The target is the integrase/recombinase XerD from Clostridium.

Target sequence: MRKKLSMNKSNTMTFAMGFEEYIDNCKVRNLRSATIKRYKESINTIYKFIDSSTPLEELAKDTLDKFVINCKENLKINDVILHTYLRELKTLMYYFMRCDYIPTFKIQLTKVNKKPVETYTDG

Starting nanobody, numbered sequentially along the chain: EVQLVESGGGLVQPGGSLRLSCTASGMIGDILAMGWYRQAPGNQRELAATIFSSTGDHYADSVKGRFTISRDKNTVYLQMNSLKPEDTAVYYCHLFERLRPRVFASYWGQGTQVTVSS

Folding the sequences together gives this model.
Amino acid sequence: MRKKLSMNKSNTMTFAMGFEEYIDNCKVRNLRSATIKRYKESINTIYKFIDSSTPLEELAKDTLDKFVINCKENLKINDVILHTYLRELKTLMYYFMRCDYIPTFKIQLTKVNKKPVETYTDG
Amino acid sequence: EVQLVESGGGLVQPGGSLRLSCTASGMIGDILAMGWYRQAPGNQRELAATIFSSTGDHYADSVKGRFTISRDKNTVYLQMNSLKPEDTAVYYCHLFERLRPRVFASYWGQGTQVTVSS
């Protein structure tokens, strides 16, 4: 159920607006400042491959797969660092699903994670 | 409960410059983003430049290097240099804020016309 007020014309909520909202939510929930700092650093790298102005409605099941491919081709980072970005992106997309900004779907980190982890979603 | 007042639009020749300003007033909460979107005739409204509280300045690829956004408290400015006919549009000030935990709002100005023509 959406909690957002739309004041004018059909404007699309962008990826960066969604991230700002998510970070604000984290601050209200008293997450540690170091954790919030890490999210901000990670998102700057994620923005290199998912444009900050991307409409949220364009985020789909294959977004993570495309991100993995682009990261491996362009960043030459190890799997631990890549897994960190993927975990954080997955968390952000599930936030968007809870807010009804994107349709609900299951994200599996196949081919990147050894064991896909099902997150607890009740409550 | 928030009002946005834009100024600085107008008619300019290709290669020219304009500086837009937008001041927010009223009961302003925690600002999460403030910036500018633009809409040319027949097109959808698109991002031009926005300052996000967490991640700083963001620009559309089409304006990067030519436009510079800045903010002083409740006023946002857009310095537009090397203007092209393709920059012709109505420019709308945008403010994104948190009203309450998990409650957010967007506000839009009335728009200011920018016309780049010889």

Every structure and outcome here is computed, with each effect judged from a predicted interface and nothing measured in a laboratory.

The first round swaps binder Ser53 to Arg in CDR2, and predicted binding is stronger. The serine backbone hydrogen-bonds to target Glu20, whereas arginine forms a salt bridge with target Asp24 in a shifted pose. That pairing plausibly outweighs the like charge of nearby target Lys27. This variant becomes the current lead.

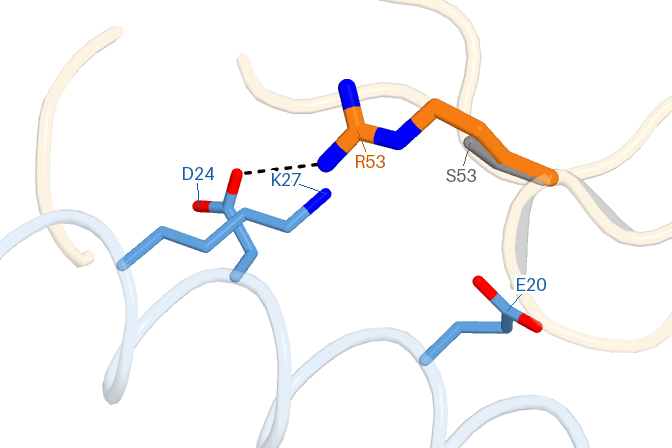
Ser53 to Arg beside target Glu20, Asp24 and Lys27, with the old side chain gray, the new one orange and target residues blue. The close-ups each come from a single predicted structure, whose polar contacts are dashed; the text follows the consensus of the predictions, so the two can differ.

Round two combines Ser54 to Asn in CDR2 with Phe96 to Tyr in CDR3, and predicted affinity falls sharply. In the current lead, Ser54 hydrogen-bonds to target Glu20, and Phe96 rests against target Met13 and Met17. The variant has no reliable pose, so contacts cannot show which swap does the harm.

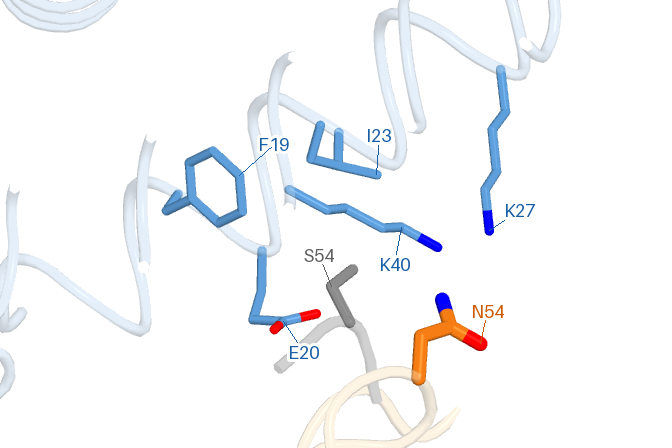
Ser54 to Asn, overlaid on the earlier pose, near target Glu20, Ile23, Lys27 and Lys40.

With Phe52 to Tyr in CDR2 and Ala105 to Leu in CDR3, round three comes out ahead in the prediction. The ring at 52 stays against target Ala16 and Glu20 but leaves Met17 as the pose moves. Neither side chain at 105 makes a lasting contact. The contacts leave the gain unexplained, and both swaps carry forward.

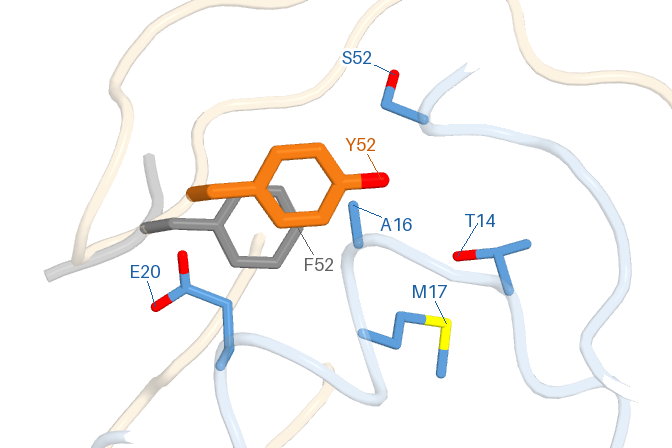
Phe52 to Tyr among target Ala16, Met17, Glu20 and Ser52.

Round four tries Leu32 to Arg in CDR1 together with Tyr52 to Phe, and predicted binding is much weaker. Arg32 adds a salt bridge to target Glu20, which leucine only leans on, and ring 52 trades target Glu20 for Met17. However, Arg32 sits near the positive target Lys27, and binder Arg53 loses its bridge to Asp24. This may be a poor exchange of charge pairs.

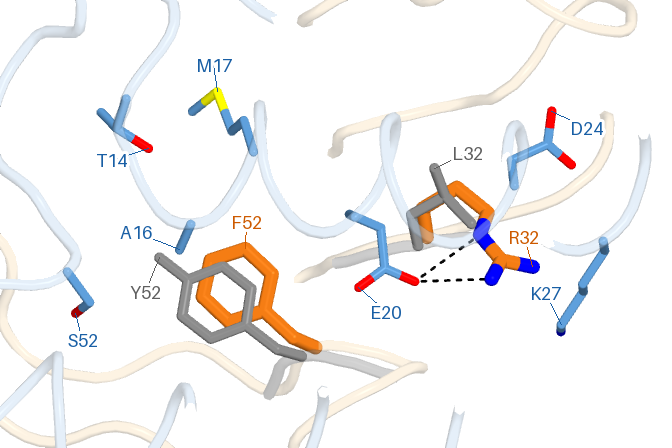
Leu32 to Arg and Tyr52 to Phe, with target Ala16, Met17, Glu20, Asp24 and Lys27.

In round five, Thr55 to Pro in CDR2 lands far behind in the prediction. Threonine lies against target Phe19 and Tyr47, while the proline variant cannot be placed with confidence. Proline restricts the backbone and lacks an amide hydrogen, either of which could upset this loop.

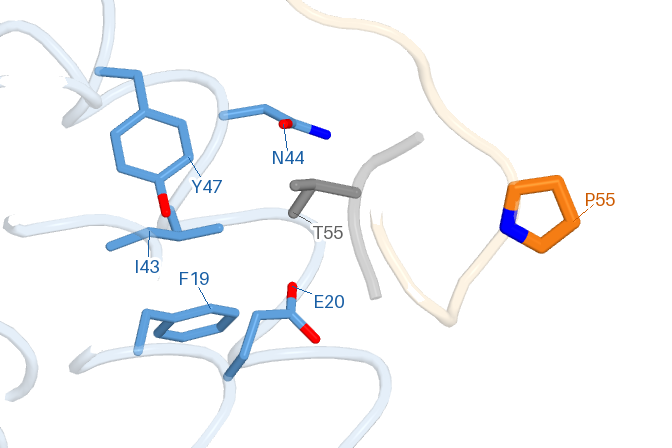
Thr55 to Pro, overlaid on the earlier pose, near target Phe19, Glu20 and Tyr47.

Round six pairs Leu32 to Arg with Phe96 to Trp, and predicted affinity rises. Where leucine touches only target Glu20, Arg32 now bridges Glu20, Glu21 and Asp24, an acidic cluster on one helix. Trp96 keeps the contacts with target Met13, Met17 and Glu21, and its larger ring also reaches Glu20. In the new pose, the binder's Ser54 backbone gains hydrogen bonds to target Lys27 and Lys40, while Arg53 gives up its salt bridge. The contrast with round four suggests that the value of Arg32 depends on its surroundings. Both swaps enter the current lead.

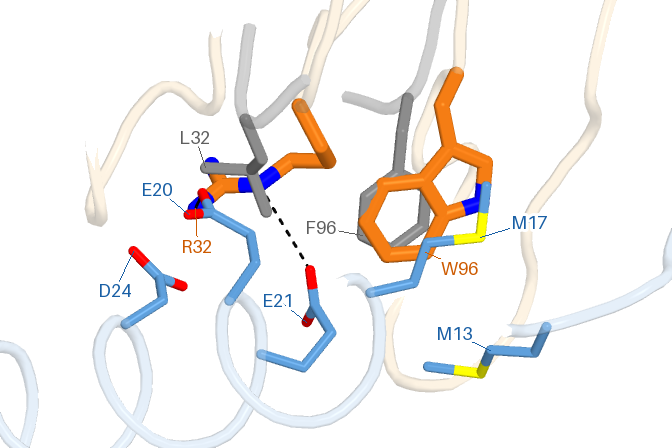
Leu32 to Arg and Phe96 to Trp, with target Met13, Met17, Glu20, Glu21 and Asp24.

Thr55 to Arg and, in CDR3, Ser106 to Leu make predicted binding far weaker in round seven. Thr55 now fits against target Phe19 and Ile23 and hydrogen-bonds to Glu20, while Ser106 touches target Ser10. A long, charged arginine may suit the threonine's site poorly, although the variant gives no dependable structure to check.

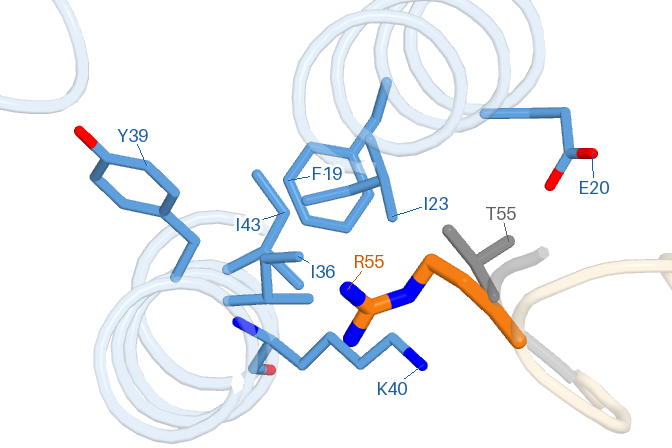
Thr55 to Arg, overlaid on the earlier pose, among target Phe19, Glu20, Ile23 and Lys40.

Round eight swaps Tyr52 to Ser and Leu105 to Met, and predicted affinity falls steeply. Tyr52 covers target Ala16, Met17 and Glu20, whereas Leu105 only grazes target Lys9. Loss of the ring is therefore the likelier cause, but the variant's placement is uncertain.

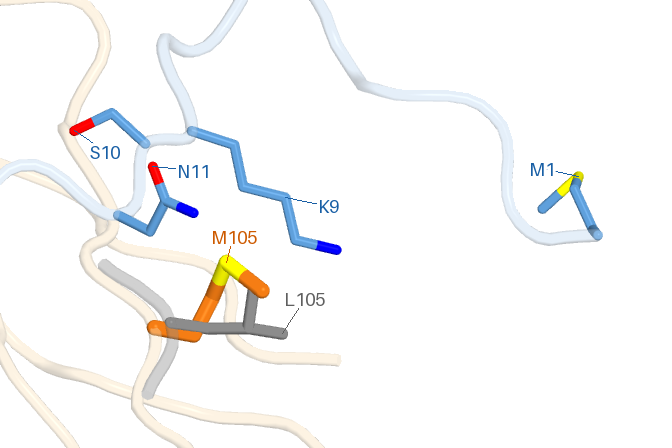
Leu105 to Met near target Lys9, Ser10 and Asn11.

Thr55 to Gln, in round nine, leaves predicted binding about the same. Glutamine retains the contact with target Phe19 and the backbone hydrogen bond to Glu20. It gives up target Ile23 and the side-chain bond to Glu20, but bonds to target Tyr47 and the Ala16 backbone. The trade appears even, and the current lead keeps threonine.

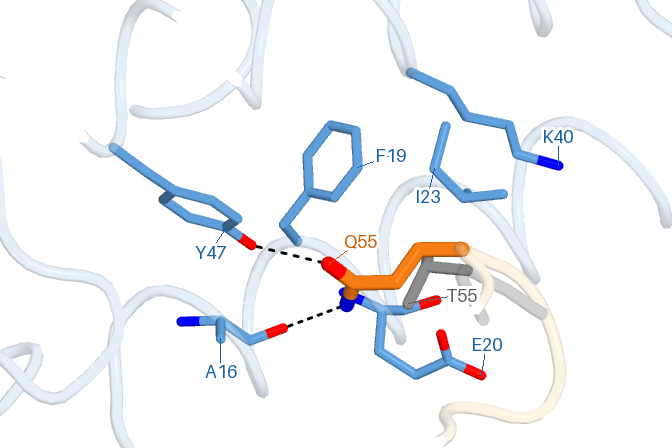
Thr55 to Gln among target Ala16, Phe19, Glu20, Ile23 and Tyr47.

Round ten, with Ser106 to Arg and Tyr107 to Phe in CDR3, comes out behind in the prediction. Position 106 leaves target Ser10 and merely brushes Thr12 and Thr14, while 107 loses its faint contact with target Asn8. The binder shifts, gaining contacts with target Ser52 and Ser53 but breaking the bridge from Arg32 to target Glu21, which may contribute to the decline.

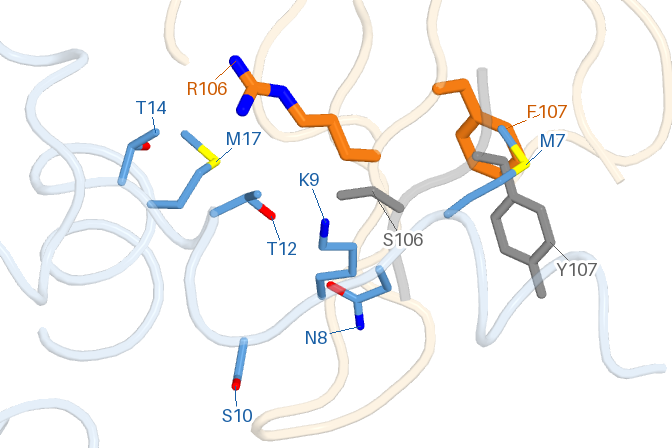
Ser106 to Arg and Tyr107 to Phe, with target Asn8, Ser10, Thr12 and Thr14.

In round eleven, Tyr52 to Leu alone makes predicted binding much weaker. Leucine still meets target Ala16 and Glu20 but misses Met17. As the pose changes, binder Arg32, Trp96 and Arg98 all lose interactions with target Glu21. A broad aromatic ring at 52 seems to help hold these other residues in position.

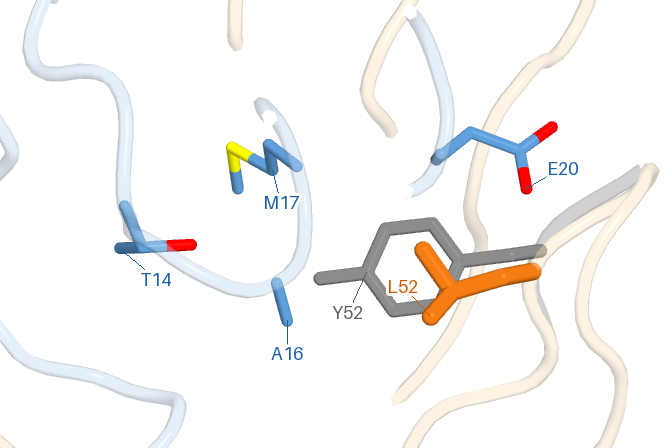
Tyr52 to Leu beside target Ala16, Met17 and Glu20.

Round twelve makes the swaps Arg32 to Leu and Ser54 to Tyr, and predicted affinity falls a long way. Leucine touches target Asp24 but cannot replace three salt bridges, and binder Arg98 also loses its bridge to Glu21. Tyr54 spreads over more of the target and hydrogen-bonds to Asp24, yet forfeits the backbone bonds to Lys27 and Lys40. The added packing apparently cannot repay these polar losses.

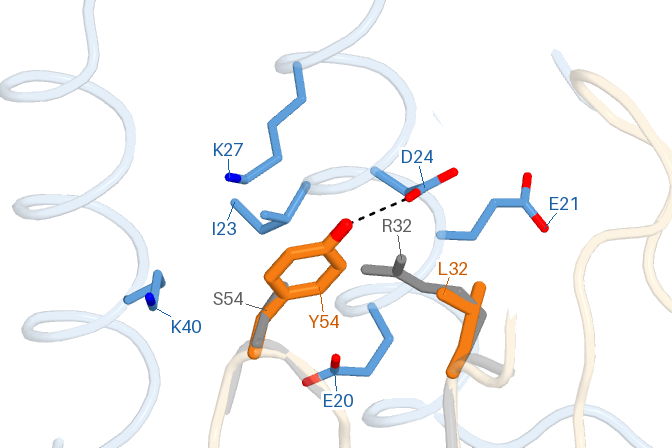
Arg32 to Leu and Ser54 to Tyr, with the old binder overlaid on the new pose, near target Glu20, Glu21, Asp24, Lys27 and Lys40.

Ser106 to Leu with Tyr107 to Trp finishes roughly level in the prediction in round thirteen and is not retained. Leu106 loosens the contact with target Ser10, and Trp107 finds no steady partner. Elsewhere, new contacts with target Met17 and Ser53 may offset losses at Glu20 and Glu21. That Leu106 is tolerated here points toward Arg55 as the trouble in round seven.

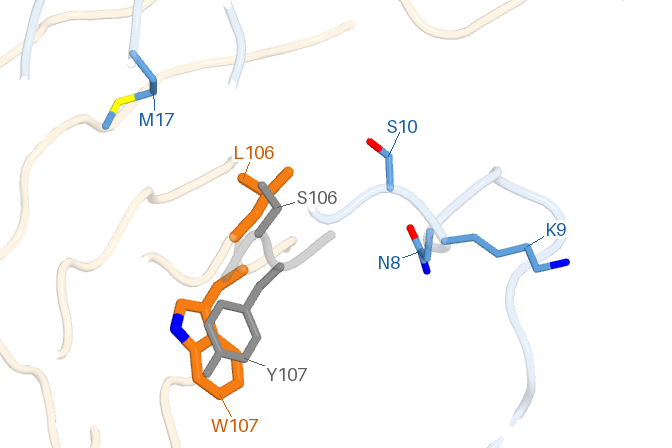
Ser106 to Leu and Tyr107 to Trp, with target Asn8, Lys9, Ser10 and Met17.

Round fourteen combines Arg32 to Glu with Arg98 to His in CDR3 and comes out far behind in the prediction. Both arginines pair with the target's acidic cluster in the current lead. Glutamate reverses one charge, and the shorter, mostly neutral histidine largely removes the other. No trustworthy pose emerges, but lost charge complementarity is a reasonable explanation.

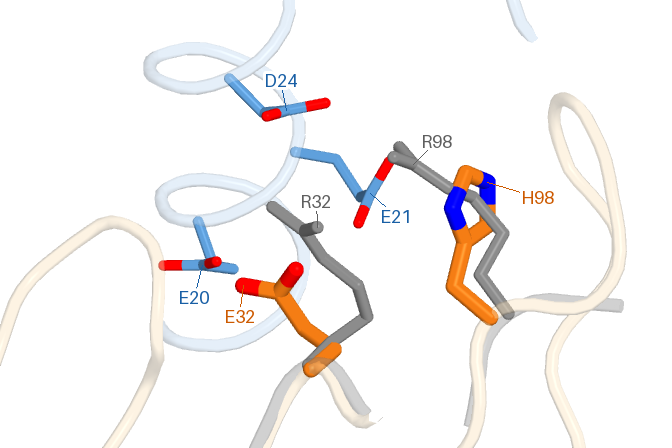
Arg32 to Glu and Arg98 to His, overlaid on the earlier pose, beside target Glu20, Glu21 and Asp24.

With Ser54 to Tyr and Trp96 to Phe in round fifteen, predicted binding is far weaker. Tyr54 again lacks the backbone bonds to target Lys27 and Lys40. Phe96 keeps target Met13 and Met17 but loses Glu20 and Glu21, and binder Arg32 loses its bridges to the same two acids. Either swap could be moving the binder out of register.

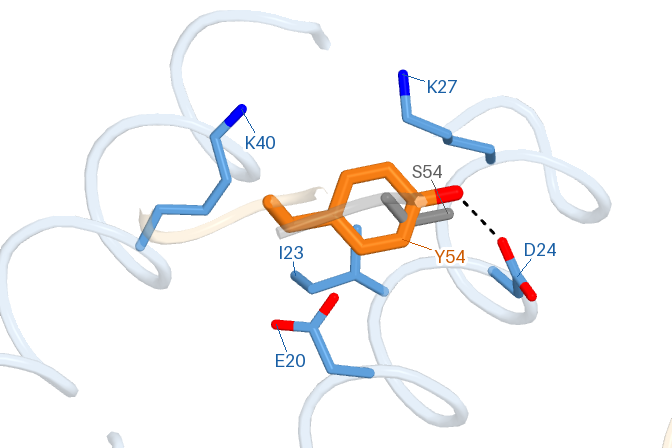
Ser54 to Tyr among target Glu20, Ile23, Asp24, Lys27 and Lys40.

Round sixteen swaps Tyr52 to Phe and His58 to Leu, both in CDR2, and predicted affinity rises. Phe52 preserves the ring's contacts with target Ala16, Met17 and Glu20. Leu58 stays against target Tyr47 but drops histidine's contact and hydrogen bond with target Ser52. A nonpolar neighbor may suit Tyr47 better, though no new contact explains the gain and neither swap is tested alone. Both are kept.

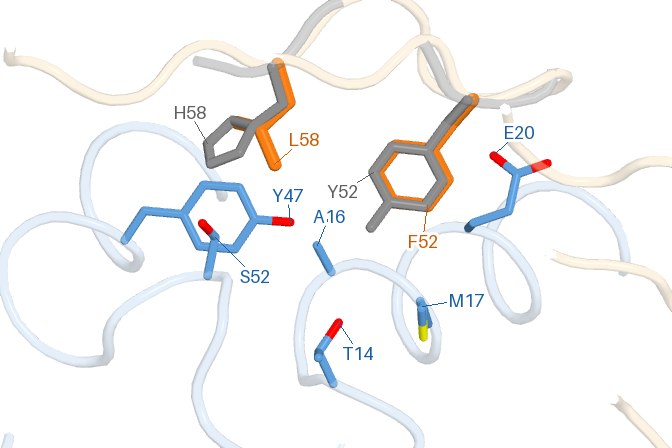
Tyr52 to Phe and His58 to Leu, with target Ala16, Met17, Glu20, Tyr47 and Ser52.

This variant is the best of the series, far ahead of the start in predicted binding and with a confidently modelled interface. Its net swaps are Leu32 to Arg, Ser53 to Arg, His58 to Leu, Phe96 to Trp and Ala105 to Leu.

Final sequence: EVQLVESGGGLVQPGGSLRLSCTASGMIGDIRAMGWYRQAPGNQRELAATIFRSTGDLYADSVKGRFTISRDKNTVYLQMNSLKPEDTAVYYCHLWERLRPRVFLSYWGQGTQVTVSS

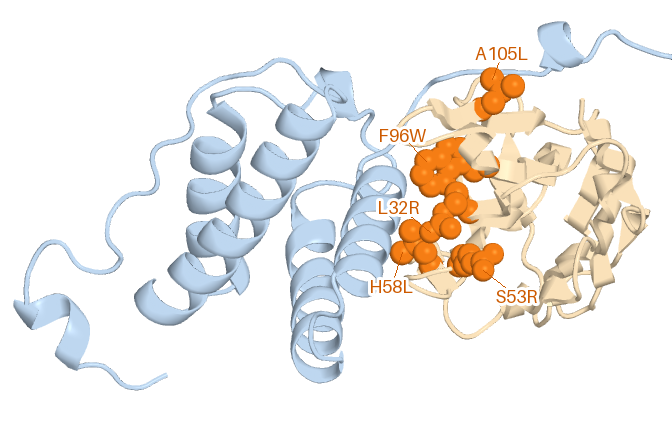
The whole final complex, with the target pale blue, the binder pale orange and side chains that differ from the start as orange spheres.

The predictions favor a binder that matches both the charged and the nonpolar parts of one target helix. Arginines at binder positions 32 and 98 meet the acidic cluster of Glu20, Glu21 and Asp24. Aromatic rings, Phe or Tyr at 52 and Trp at 96, cover target Met13, Ala16 and Met17. In CDR2, a small serine at 54 and Thr or Gln at 55 maintain hydrogen bonds around target Glu20, while Leu58 rests on target Tyr47. Arg53 helps on its own, although its salt bridge is absent from the final pose. Binder positions 105 to 107 lie along target Asn8 to Ser10 and show less definite preferences.

The predictions disfavor a nonaromatic residue at 52 and proline at 55. On the less certain evidence of paired swaps, they also disfavor larger residues at 54, arginine at 55 or 106, and removing the positive charges that face the acidic cluster.